Antibody Fv designs against ribosomal protein uL22

The binder covers a mostly helical surface of large ribosomal subunit protein uL22 from the Patescibacteria group, where polar and charged side chains surround a small hydrophobic patch. All structures and binding effects here are inferred by computation, and none has been measured.

Target sequence: MEIIALSKSVRIAPRKVRLVADAIRKLSVQTALDSLSNVNKRSAGPLEKTLKSAIANAKNNSKVSFESLAIKSIDILEAPSYKRYHASTKGRVHPYKRRGSHIRIILTDNKSQISNLKSQISSKEPNVQNSNDRKESK

Starting Fv: VH: EVQLQQSGAELVKPGASVKLSCTASGFTIKDRNIHWVKQRPEQGLEWIGRIFPYFDYIKYDPKFQGKATITADTSSNTAYLQLSSLTSEDTAVYYCARSQLLDYWGQGTTLTVSS VL: DIVLTQSQKFMSTSVGDRVSVTCKASQNVDNDLAWYQQKPGQSPKALIYSASSRYSGVPDRFTGSGSGTDFTLTISNVQSEDLAEYFCQQYSSKLLTFGGGTKLEIK

Structure prediction before any mutation:
């Protein structure tokens, strides 16, 4: 069973969104959601919202529990560009284009994939110092 | 089976500090949010804050900044709530709960602040 | 802060009845709304997440509905064991907030 959520036309460049998506793609749904709630990056909000929508789209089923959900894929697609403007000291406006993104998250109910995701969490641990002065998104 | 076992009831004097504990079994707290929630008699639930122990990321409700200190010890699978400069307003039941969705709750610890 | 208002603080009903507990958010919270049951002398128990999804083991008579700002927990075929206080809680914001609670009494 696949559960899909899509956020279209997110006003953040695909590269920036993929950076955060890559950090959570291999995590369990619960760990990914918990991690995103703590990440201080612009991309974390839209990804968190899309993940919450995917969880919400999971239908009530006596055999499907929140703990049995796993991330099948997170796809970051390029969306049409949108115009932005720089203020000028001469009172003129300078247009430029910014890239946008579509975020698609697919969840599945698969216990074997959940087991694999747990083992992958330890392989993504950087050399993290136990210091409150550092903030990391991954 | 998932459980959060909290420390026993506390009776303390105003001005003191107390440290409450919440020990997890059936999962590791390392990569999960652990939240603390205050409940006073005839009042609702108030979220105090959370810790994500893997990165030691901590978030507090501004109302509890300076009052509450949340820590964790992943080797003992235990989260802690320390409350300082205790007053009668700190008399409450304190719960720990896990995950962003608060899917499992501890049994609660009653704190009484009395002279 | 997102304020959650449960306008009914007390409700009284009979076994077999249908009752609805309401929760109104001060701003849009999408579907990021949970419901909890707290029986006397016990800690809260999670019933509903994502506005309408039941946790495993929660009886079918508990139904969550709504989105955005207006949410309802409906208990059909009320049982004596449903004597409890019911709280809504939003997780749309990084600062979690709870409704004031609705105490359900069973006659």
């Amino acid at each position: 069973m696949e559960i899909i959520a899509l956020s279209k036309s997110v006003r953040i460049a695909p590269r920036k969104v993929r950076l955060v998506a890559d950090a959570i793609r291999k995590l369990s749904v619960q760990t990914a959601l918990d991690s995103l709630s703590n990440v201080n990056k612009r991309s974390a909000g839209p990804l968190e919202k899309t993940l919450k929508s995917a969880i919400a789209n999971a239908k009530n089923n006596s055999k499907v529990s929140f703990e049995s959900l796993a991330i099948k894929s997170i796809d970051i697609l390029e969306a049409p560009s949108y115009k932005r403007y720089h203020a000028s000291t001469k009172g003129r406006v300078h247009p430029y284009k910014r890239r946008g993104s579509h975020i698609r998250i697919i969840l599945t109910d698969n216990k074997s994939q959940i087991s694999n995701l747990k083992s992958q969490i330890s392989s993504k641990e950087p050399n993290v110092q136990n210091s409150n002065d550092r903030k990391e998104s991954k | 089976e998932v459980q959060l076992q909290q420390s026993g009831a506390e009776l303390v004097k105003p001005g003191a500090s107390v440290k409450l504990s919440c020990t997890a079994s059936g999962f590791t707290i390392k990569d999960r949010n652990i939240h603390w929630v205050k409940q006073r008699p005839e009042q609702g639930l108030e979220w105090i804050g959370r810790i994500f122990p893997y990165f030691d990321y901590i978030k507090y409700d501004p109302k509890f900044q300076g009052k509450a200190t949340i820590t964790a010890d992943t080797s003992s699978n235990t989260a802690y709530l320390q409350l300082s400069s205790l007053t009668s307003e700190d008399t409450a039941v304190y719960y720990c709960a896990r995950s962003q969705l608060l899917d499992y709750w501890g049994q609660g610890t009653t704190l009484t602040v009395s002279s | 802060d997102i304020v959650l208002t449960q306008s009914q603080k007390f409700m009284s009903t009979s076994v077999g009845d249908r009752v609805s507990v309401t929760c109104k958010a001060s701003q849009n919270v999408d579907n990021d709304l949970a419901w909890y049951q707290q029986k006397p002398g016990q800690s809260p128990k999670a019933l509903i997440y994502s506005a309408s999804s039941r946790y495993s083991g929660v009886p079918d008579r508990f139904t969550g509905s709504g989105s955005g700002t207006d949410f309802t927990l409906t208990i059909s075929n009320v049982q004596s064991e449903d004597l409890a206080e019911y709280f809504c809680q939003q997780y749309s914001s990084k600062l979690l907030t709870f409704g004031g609670g609705t105490k359900l009494e069973i006659k």

Numbering is sequential along each chain. Binder residues are labelled heavy or light, and unlabelled residues belong to the target. Each design modifies the current lead, initially the starting Fv.

The first design combines heavy p.Tyr57Val, at a residue resting against Asn38, with light p.Ser52Leu, at one whose backbone hydrogen-bonds to Asn60. It comes out ahead in the prediction and becomes the current lead. The valine still meets Asn38, suggesting that a ring is unnecessary there, while the leucine only grazes Lys59 and Asn60. Heavy Asp31 and heavy Tyr54 pick up Ile121, but neither substitution can be credited alone.

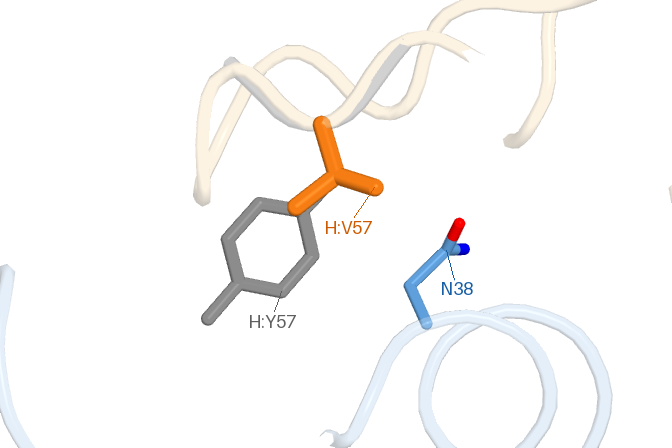
Heavy p.Tyr57Val beside Asn38, with the old binder laid onto the new pose, the old side chain gray, the new one orange and target residues blue. Each close-up shows one of several predicted models, with close polar atoms joined by dashes; the text follows the consensus of the predictions, so the two can differ.

The second design makes heavy p.Phe52Ile, heavy p.Tyr54Ser and light p.Leu52Tyr. The phenylalanine lies across Asp34, Ser35 and Asn38, the tyrosine meets Ile121, and the leucine is marginal. Predicted affinity falls sharply. The complex cannot be modelled reliably, so its contacts are unknown; a branched isoleucine may fit poorly where a flat ring lay.

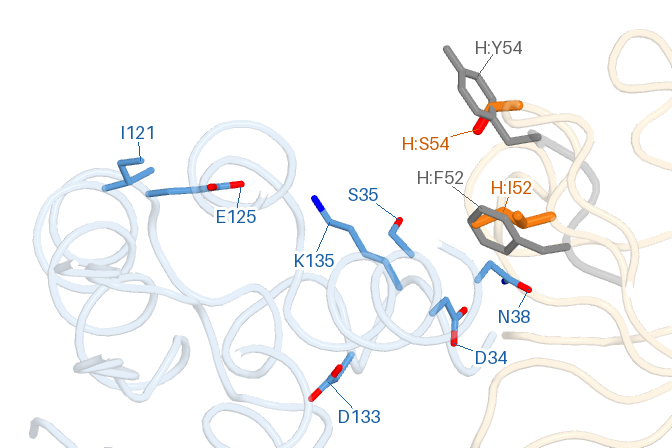
Heavy p.Phe52Ile and p.Tyr54Ser with Asp34, Ser35, Asn38 and Ile121.

In the third design, heavy p.Arg50Phe replaces a hydrogen-bond donor to Asn38 and the Ser37 backbone. Light p.Tyr49Phe alters a ring touching Ile55 and Phe66, and light p.Ser92Ile a residue skimming Lys52. The set is predicted to impair binding. The Fv moves, and although light Ile92 gains a backbone bond to Lys52, heavy Phe50 cannot supply the arginine's bonds, a likely cost. Light Phe49 keeps its hydrophobic contacts but loses a bond to the Phe66 backbone.

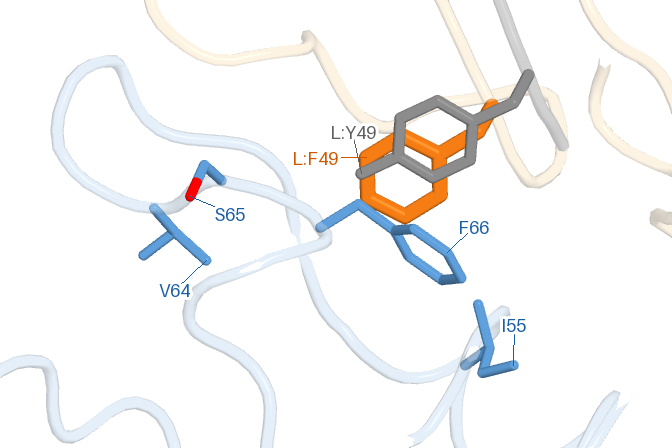
Light p.Tyr49Phe with Ile55, Val64, Ser65 and Phe66.

The fourth design has heavy p.Lys30Asn, at a position without lasting contact, plus heavy p.Phe52Leu and p.Tyr54Gln, at the rings meeting Asp34, Ser35, Asn38 and Ile121. Predicted binding is essentially unchanged, so the current lead stays. The leucine retains only Asn38, and the Ile121 contacts disappear. Those appear dispensable, and heavy position 52 need not be aromatic.

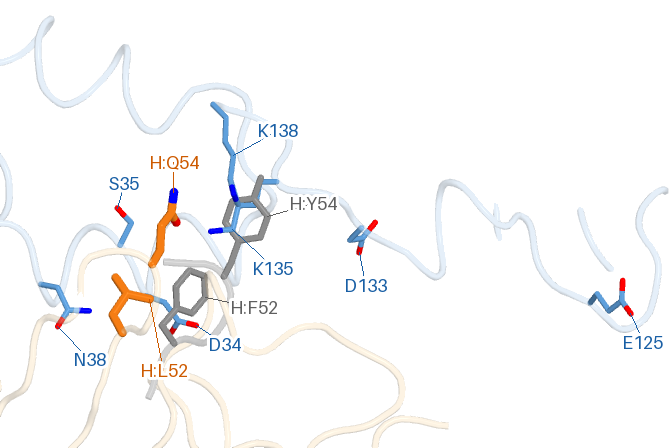
Heavy p.Phe52Leu and p.Tyr54Gln with Asp34, Ser35, Asn38 and Glu125.

The fifth design pairs light p.Tyr49Phe, again beside Ile55 and Phe66, with heavy p.Arg98Tyr and p.Asp103Leu, which replace residues hydrogen-bonded to Gln30. It comes out level in the prediction and is not kept. The bonds to Gln30 and the Phe66 backbone vanish, so they probably contribute little. This also points away from light p.Tyr49Phe as the third design's problem.

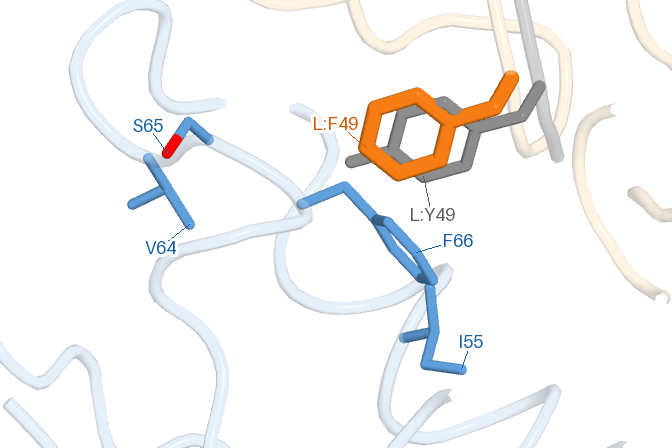
Light p.Tyr49Phe near Ile55 and Phe66.

The sixth design brings heavy p.Asp31Tyr and p.Arg32Tyr, both at residues contacting Thr31, and light p.Lys94Ser, at a lysine bonded to the Ser37 backbone. It is a poorer predicted binder. Heavy Tyr31 makes only glancing contact, heavy Tyr32 leans on Gln30, and light Ser94 falls short of the target. Losing hydrogen bonds to Thr31 and Ser37 may explain the drop.

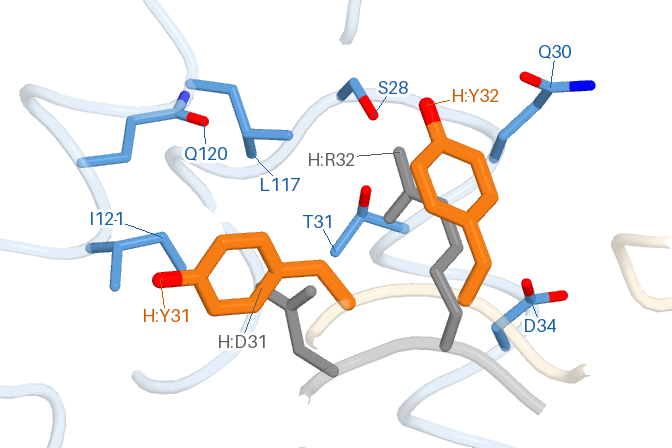
Heavy p.Asp31Tyr and p.Arg32Tyr with Gln30, Thr31, Asp34 and Ile121.

The seventh design changes CDR-H3 through heavy p.Gln100Tyr and p.Leu101Tyr. The glutamine touches Leu33, Asp34 and Ser37, and the leucine Leu33 and Phe66. Heavy p.Tyr54Arg and light p.Ser53Leu alter residues against Ile121 and Lys59, respectively. Together they are predicted to boost binding, and all carry forward. In an adjusted pose, heavy Tyr100 extends over Leu33 and Ser37 to hydrogen-bond with Glu48 and Lys52, plausibly benefiting from a broad ring with a polar tip. Heavy Tyr101 keeps the leucine's partners, light Leu53 adds Ala56, and heavy Arg54 brushes Leu27, Thr31 and Ser35.

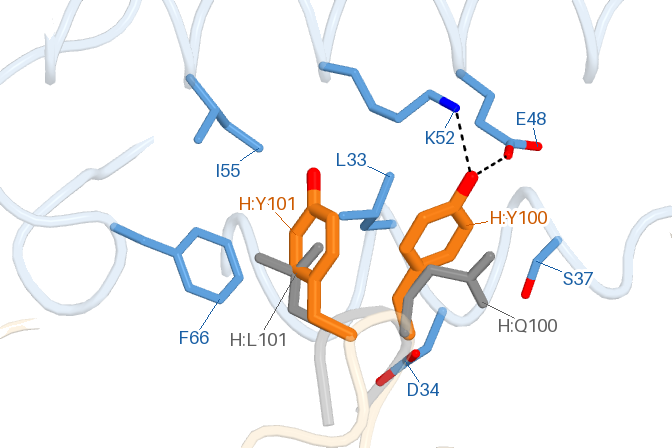
Heavy p.Gln100Tyr and p.Leu101Tyr with Leu33, Ser37, Glu48, Lys52 and Phe66.

The eighth design joins heavy p.Asp31Ala, beside Thr31, to heavy p.Phe52Ile and p.Phe55Trp, at rings contacting Ser35 and Asn38. Light p.Asp32Glu lengthens the salt-bridge partner of Lys52. It comes out far behind in the prediction, with no dependable placement on the target. Heavy p.Phe52Ile is shared with the second design, making it a suspect, though it is never tested alone.

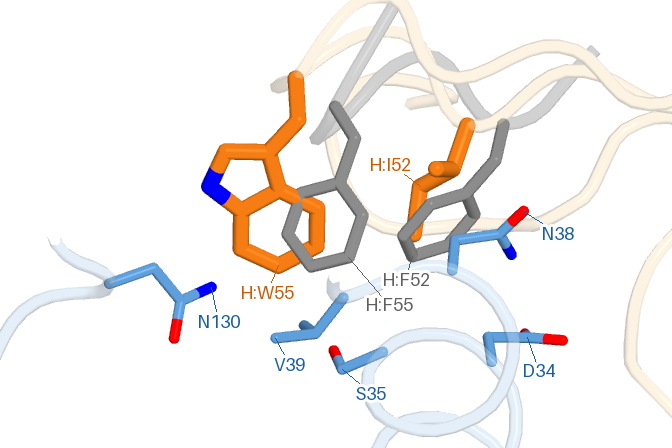
Heavy p.Phe55Trp and p.Phe52Ile with Asp34, Ser35, Asn38 and Val39.

In the ninth design, heavy p.Asn33Glu replaces an amide bonded to Asp34, Ser37 and Asn38, and heavy p.Tyr100Gln restores the glutamine where the ring reaches Glu48 and Lys52. Heavy p.Phe55Leu alters a contact with Ser35, Asn38 and Val39, and light p.Tyr55Phe a faint one with Glu67. Predicted affinity falls. Heavy Glu33 puts negative charge beside Asp34, and heavy Gln100 holds only Lys52; either could be responsible.

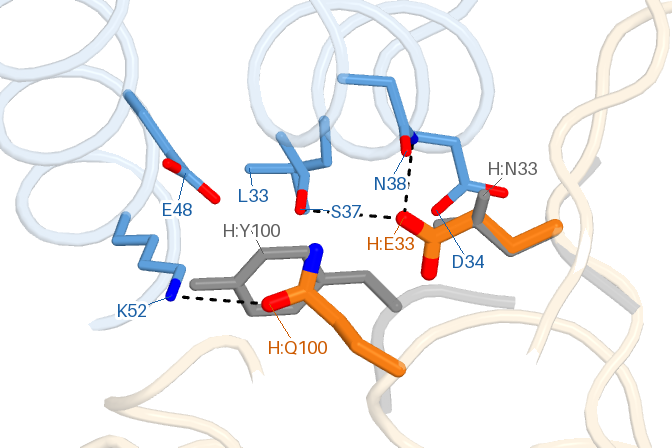
Heavy p.Tyr100Gln and p.Asn33Glu with Asp34, Ser37, Asn38, Glu48 and Lys52.

The tenth design carries heavy p.Asp31Gln, against Thr31, and heavy p.Tyr101Trp, against Leu33 and Phe66. Predicted affinity holds steady, as does the current lead. The glutamine preserves the Thr31 hydrogen bond, which comes from the binder's backbone. The tryptophan additionally reaches Ile55, without evident benefit.

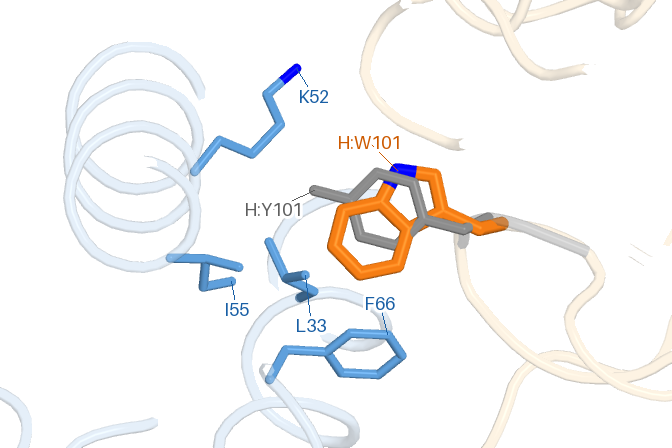
Heavy p.Tyr101Trp with Leu33, Lys52, Ile55 and Phe66.

The eleventh design revisits heavy p.Arg50Phe, at the donor to Ser37 and Asn38. It adds light p.Arg54Gln, where the backbone bonds to Lys59, and light p.Tyr49His and p.Tyr55Met, at residues loosely touching Phe66 and Glu67, respectively. These are predicted to diminish binding greatly. The Fv repositions, and light Gln54 trades Lys59 for Lys63. As in the third design, heavy Arg50's bonds go, along with heavy Asn33's bond to Ser37, suggesting that this polar network matters.

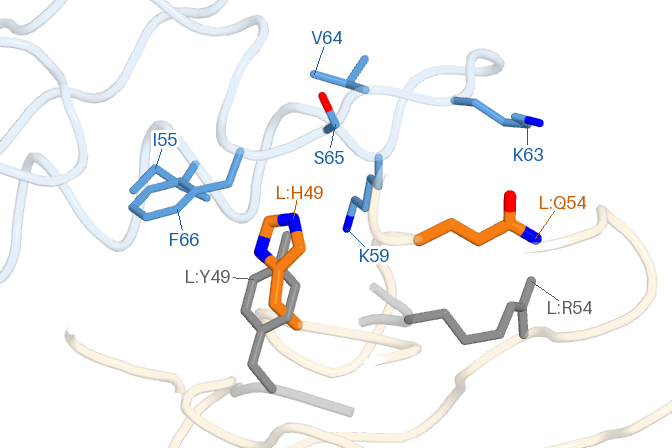
Light p.Tyr49His and p.Arg54Gln with Ile55, Lys59, Lys63 and Phe66.

The twelfth design applies heavy p.Tyr100Val to the ring spanning Leu33 to Lys52, and heavy p.Phe55Leu beside Asn38. Light p.Tyr49Ser and p.Tyr55Phe alter weak contacts near Phe66 and Glu67. The result is a poorer predicted binder. In a displaced pose, the valine keeps Leu33 and Asp34 but is too short and nonpolar to bond with Glu48 or Lys52, a probable penalty.

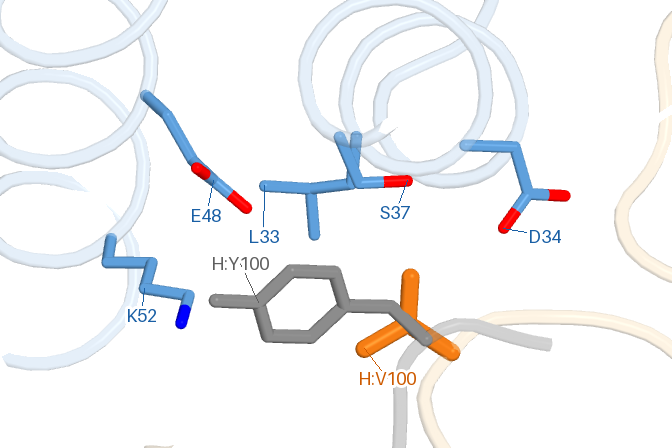
Heavy p.Tyr100Val with Leu33, Asp34, Ser37, Glu48 and Lys52.

The thirteenth design places heavy p.Tyr100His at that same ring, alongside light p.Leu53Thr, against Ala56 and Lys59, and light p.Arg54Lys, at the backbone bond to Lys59. It comes out behind in the prediction. The histidine retains Lys52 but misses Glu48 and Ser37, while the light chain loses Ala56 and its Lys59 bond. Every replacement for heavy Tyr100 gives up Glu48, so the tyrosine's reach may be important.

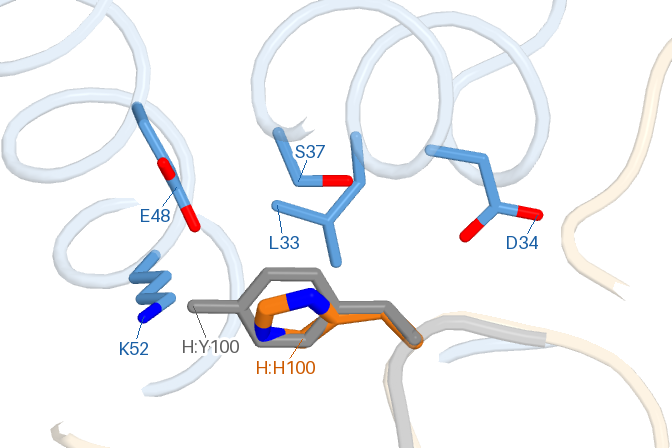
Heavy p.Tyr100His with Leu33, Asp34, Ser37, Glu48 and Lys52.

The fourteenth design combines heavy p.Pro53Ala, which has no persistent partner, heavy p.Ser99Gly, just within reach of Asp34, and heavy p.Phe55Leu, against Ser35, Asn38 and Val39. It is predicted to improve binding and becomes the current lead. The leucine keeps only Asn38, and heavy Arg54 settles against Leu27. These contacts hardly explain the gain, though added loop flexibility might. The leucine now seems an unlikely cause of the ninth and twelfth designs' losses.

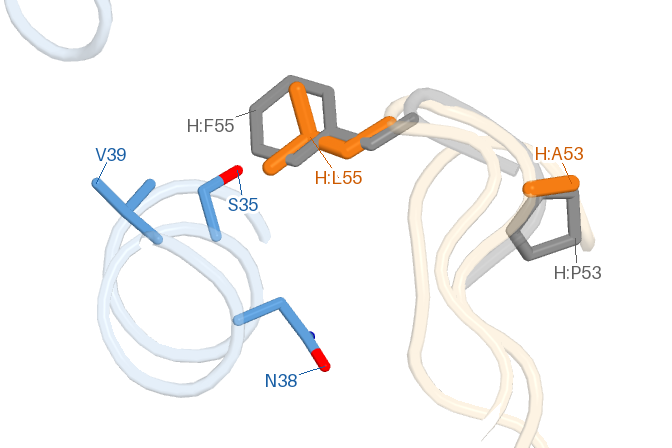
Heavy p.Phe55Leu and p.Pro53Ala with Ser35, Asn38 and Val39, the old binder laid onto the new pose.

The fifteenth design tries heavy p.Tyr101Trp, over Leu33 and Phe66, with light p.Tyr55Lys, at the fringe of Glu67. Predicted binding scarcely moves, and neither is kept. The tryptophan touches only Phe66, and the lysine forms no salt bridge. Extra bulk at heavy position 101 again seems to add nothing.

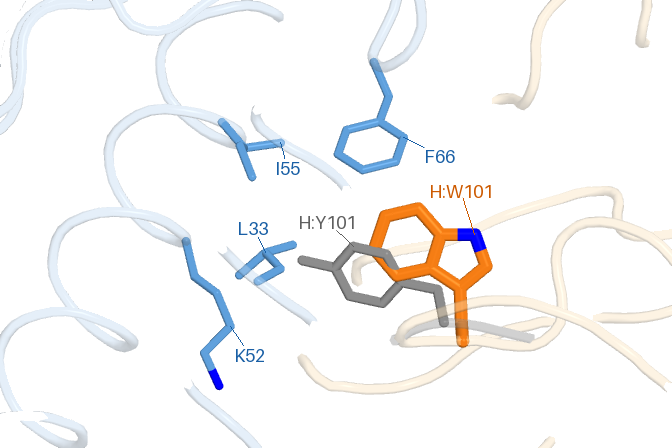
Heavy p.Tyr101Trp near Leu33, Ile55 and Phe66.

The sixteenth design makes heavy p.Asn33Tyr within the network around Asp34, Ser37 and Asn38, and heavy p.Asp31Gln beside Thr31. Light p.Leu53Tyr replaces a contact with Ala56 and Lys59, and light p.Ser56Lys a slight one with Ser65 and Glu67. Predicted affinity falls steeply. Heavy Tyr33 still forms hydrogen bonds and the light chain gains bonds to Asn60 and Glu67, but heavy Arg50 loses Ser37 and Asn38, and heavy Tyr100 loosens from Glu48. The bulky ring may crowd the arginine out.

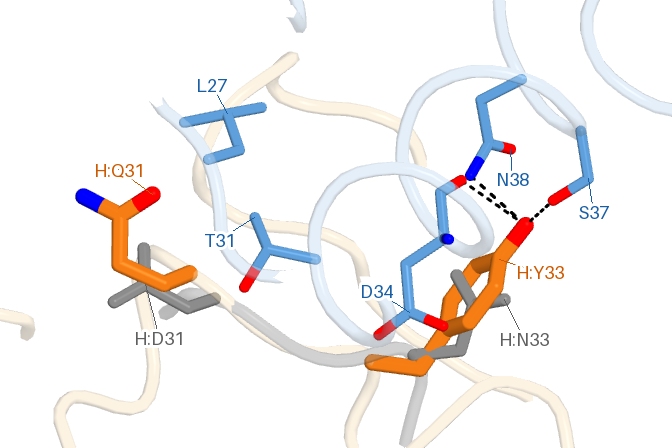
Heavy p.Asn33Tyr and p.Asp31Gln with Thr31, Asp34, Ser37 and Asn38.

The best overall is the fourteenth design, which accumulates the substitutions of the first, seventh and fourteenth. It is a far better predicted binder than the starting Fv, with a confidently modelled interface.

Final Fv: VH: EVQLQQSGAELVKPGASVKLSCTASGFTIKDRNIHWVKQRPEQGLEWIGRIFARLDVIKYDPKFQGKATITADTSSNTAYLQLSSLTSEDTAVYYCARGYYLDYWGQGTTLTVSS VL: DIVLTQSQKFMSTSVGDRVSVTCKASQNVDNDLAWYQQKPGQSPKALIYSALLRYSGVPDRFTGSGSGTDFTLTISNVQSEDLAEYFCQQYSSKLLTFGGGTKLEIK

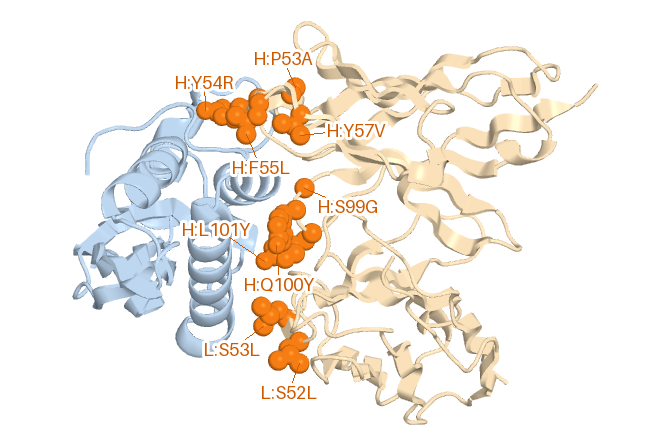
The whole final complex, with the target pale blue, the binder pale orange and side chains that differ from the start as orange spheres.

The predictions favor a polar network around Asp34, Ser37 and Asn38, supplied by a compact, neutral amide at heavy 33 and arginine at heavy 50. They favor tyrosine at heavy 100, covering Leu33 and bonding to Glu48 and Lys52, and an aromatic at heavy 101 over Phe66. Phenylalanine suits heavy 52, with leucine tolerated, and modest aliphatic side chains suffice at heavy 55 and 57 beside Asn38. The favored light chain keeps an aspartate at 32 for Lys52 and a leucine at 53 against Ala56 and Lys59. Since substitutions are tested in groups, the cautions are inferences: avoid acid or bulk at heavy 33, phenylalanine at heavy 50, isoleucine at heavy 52 and shorter side chains at heavy 100.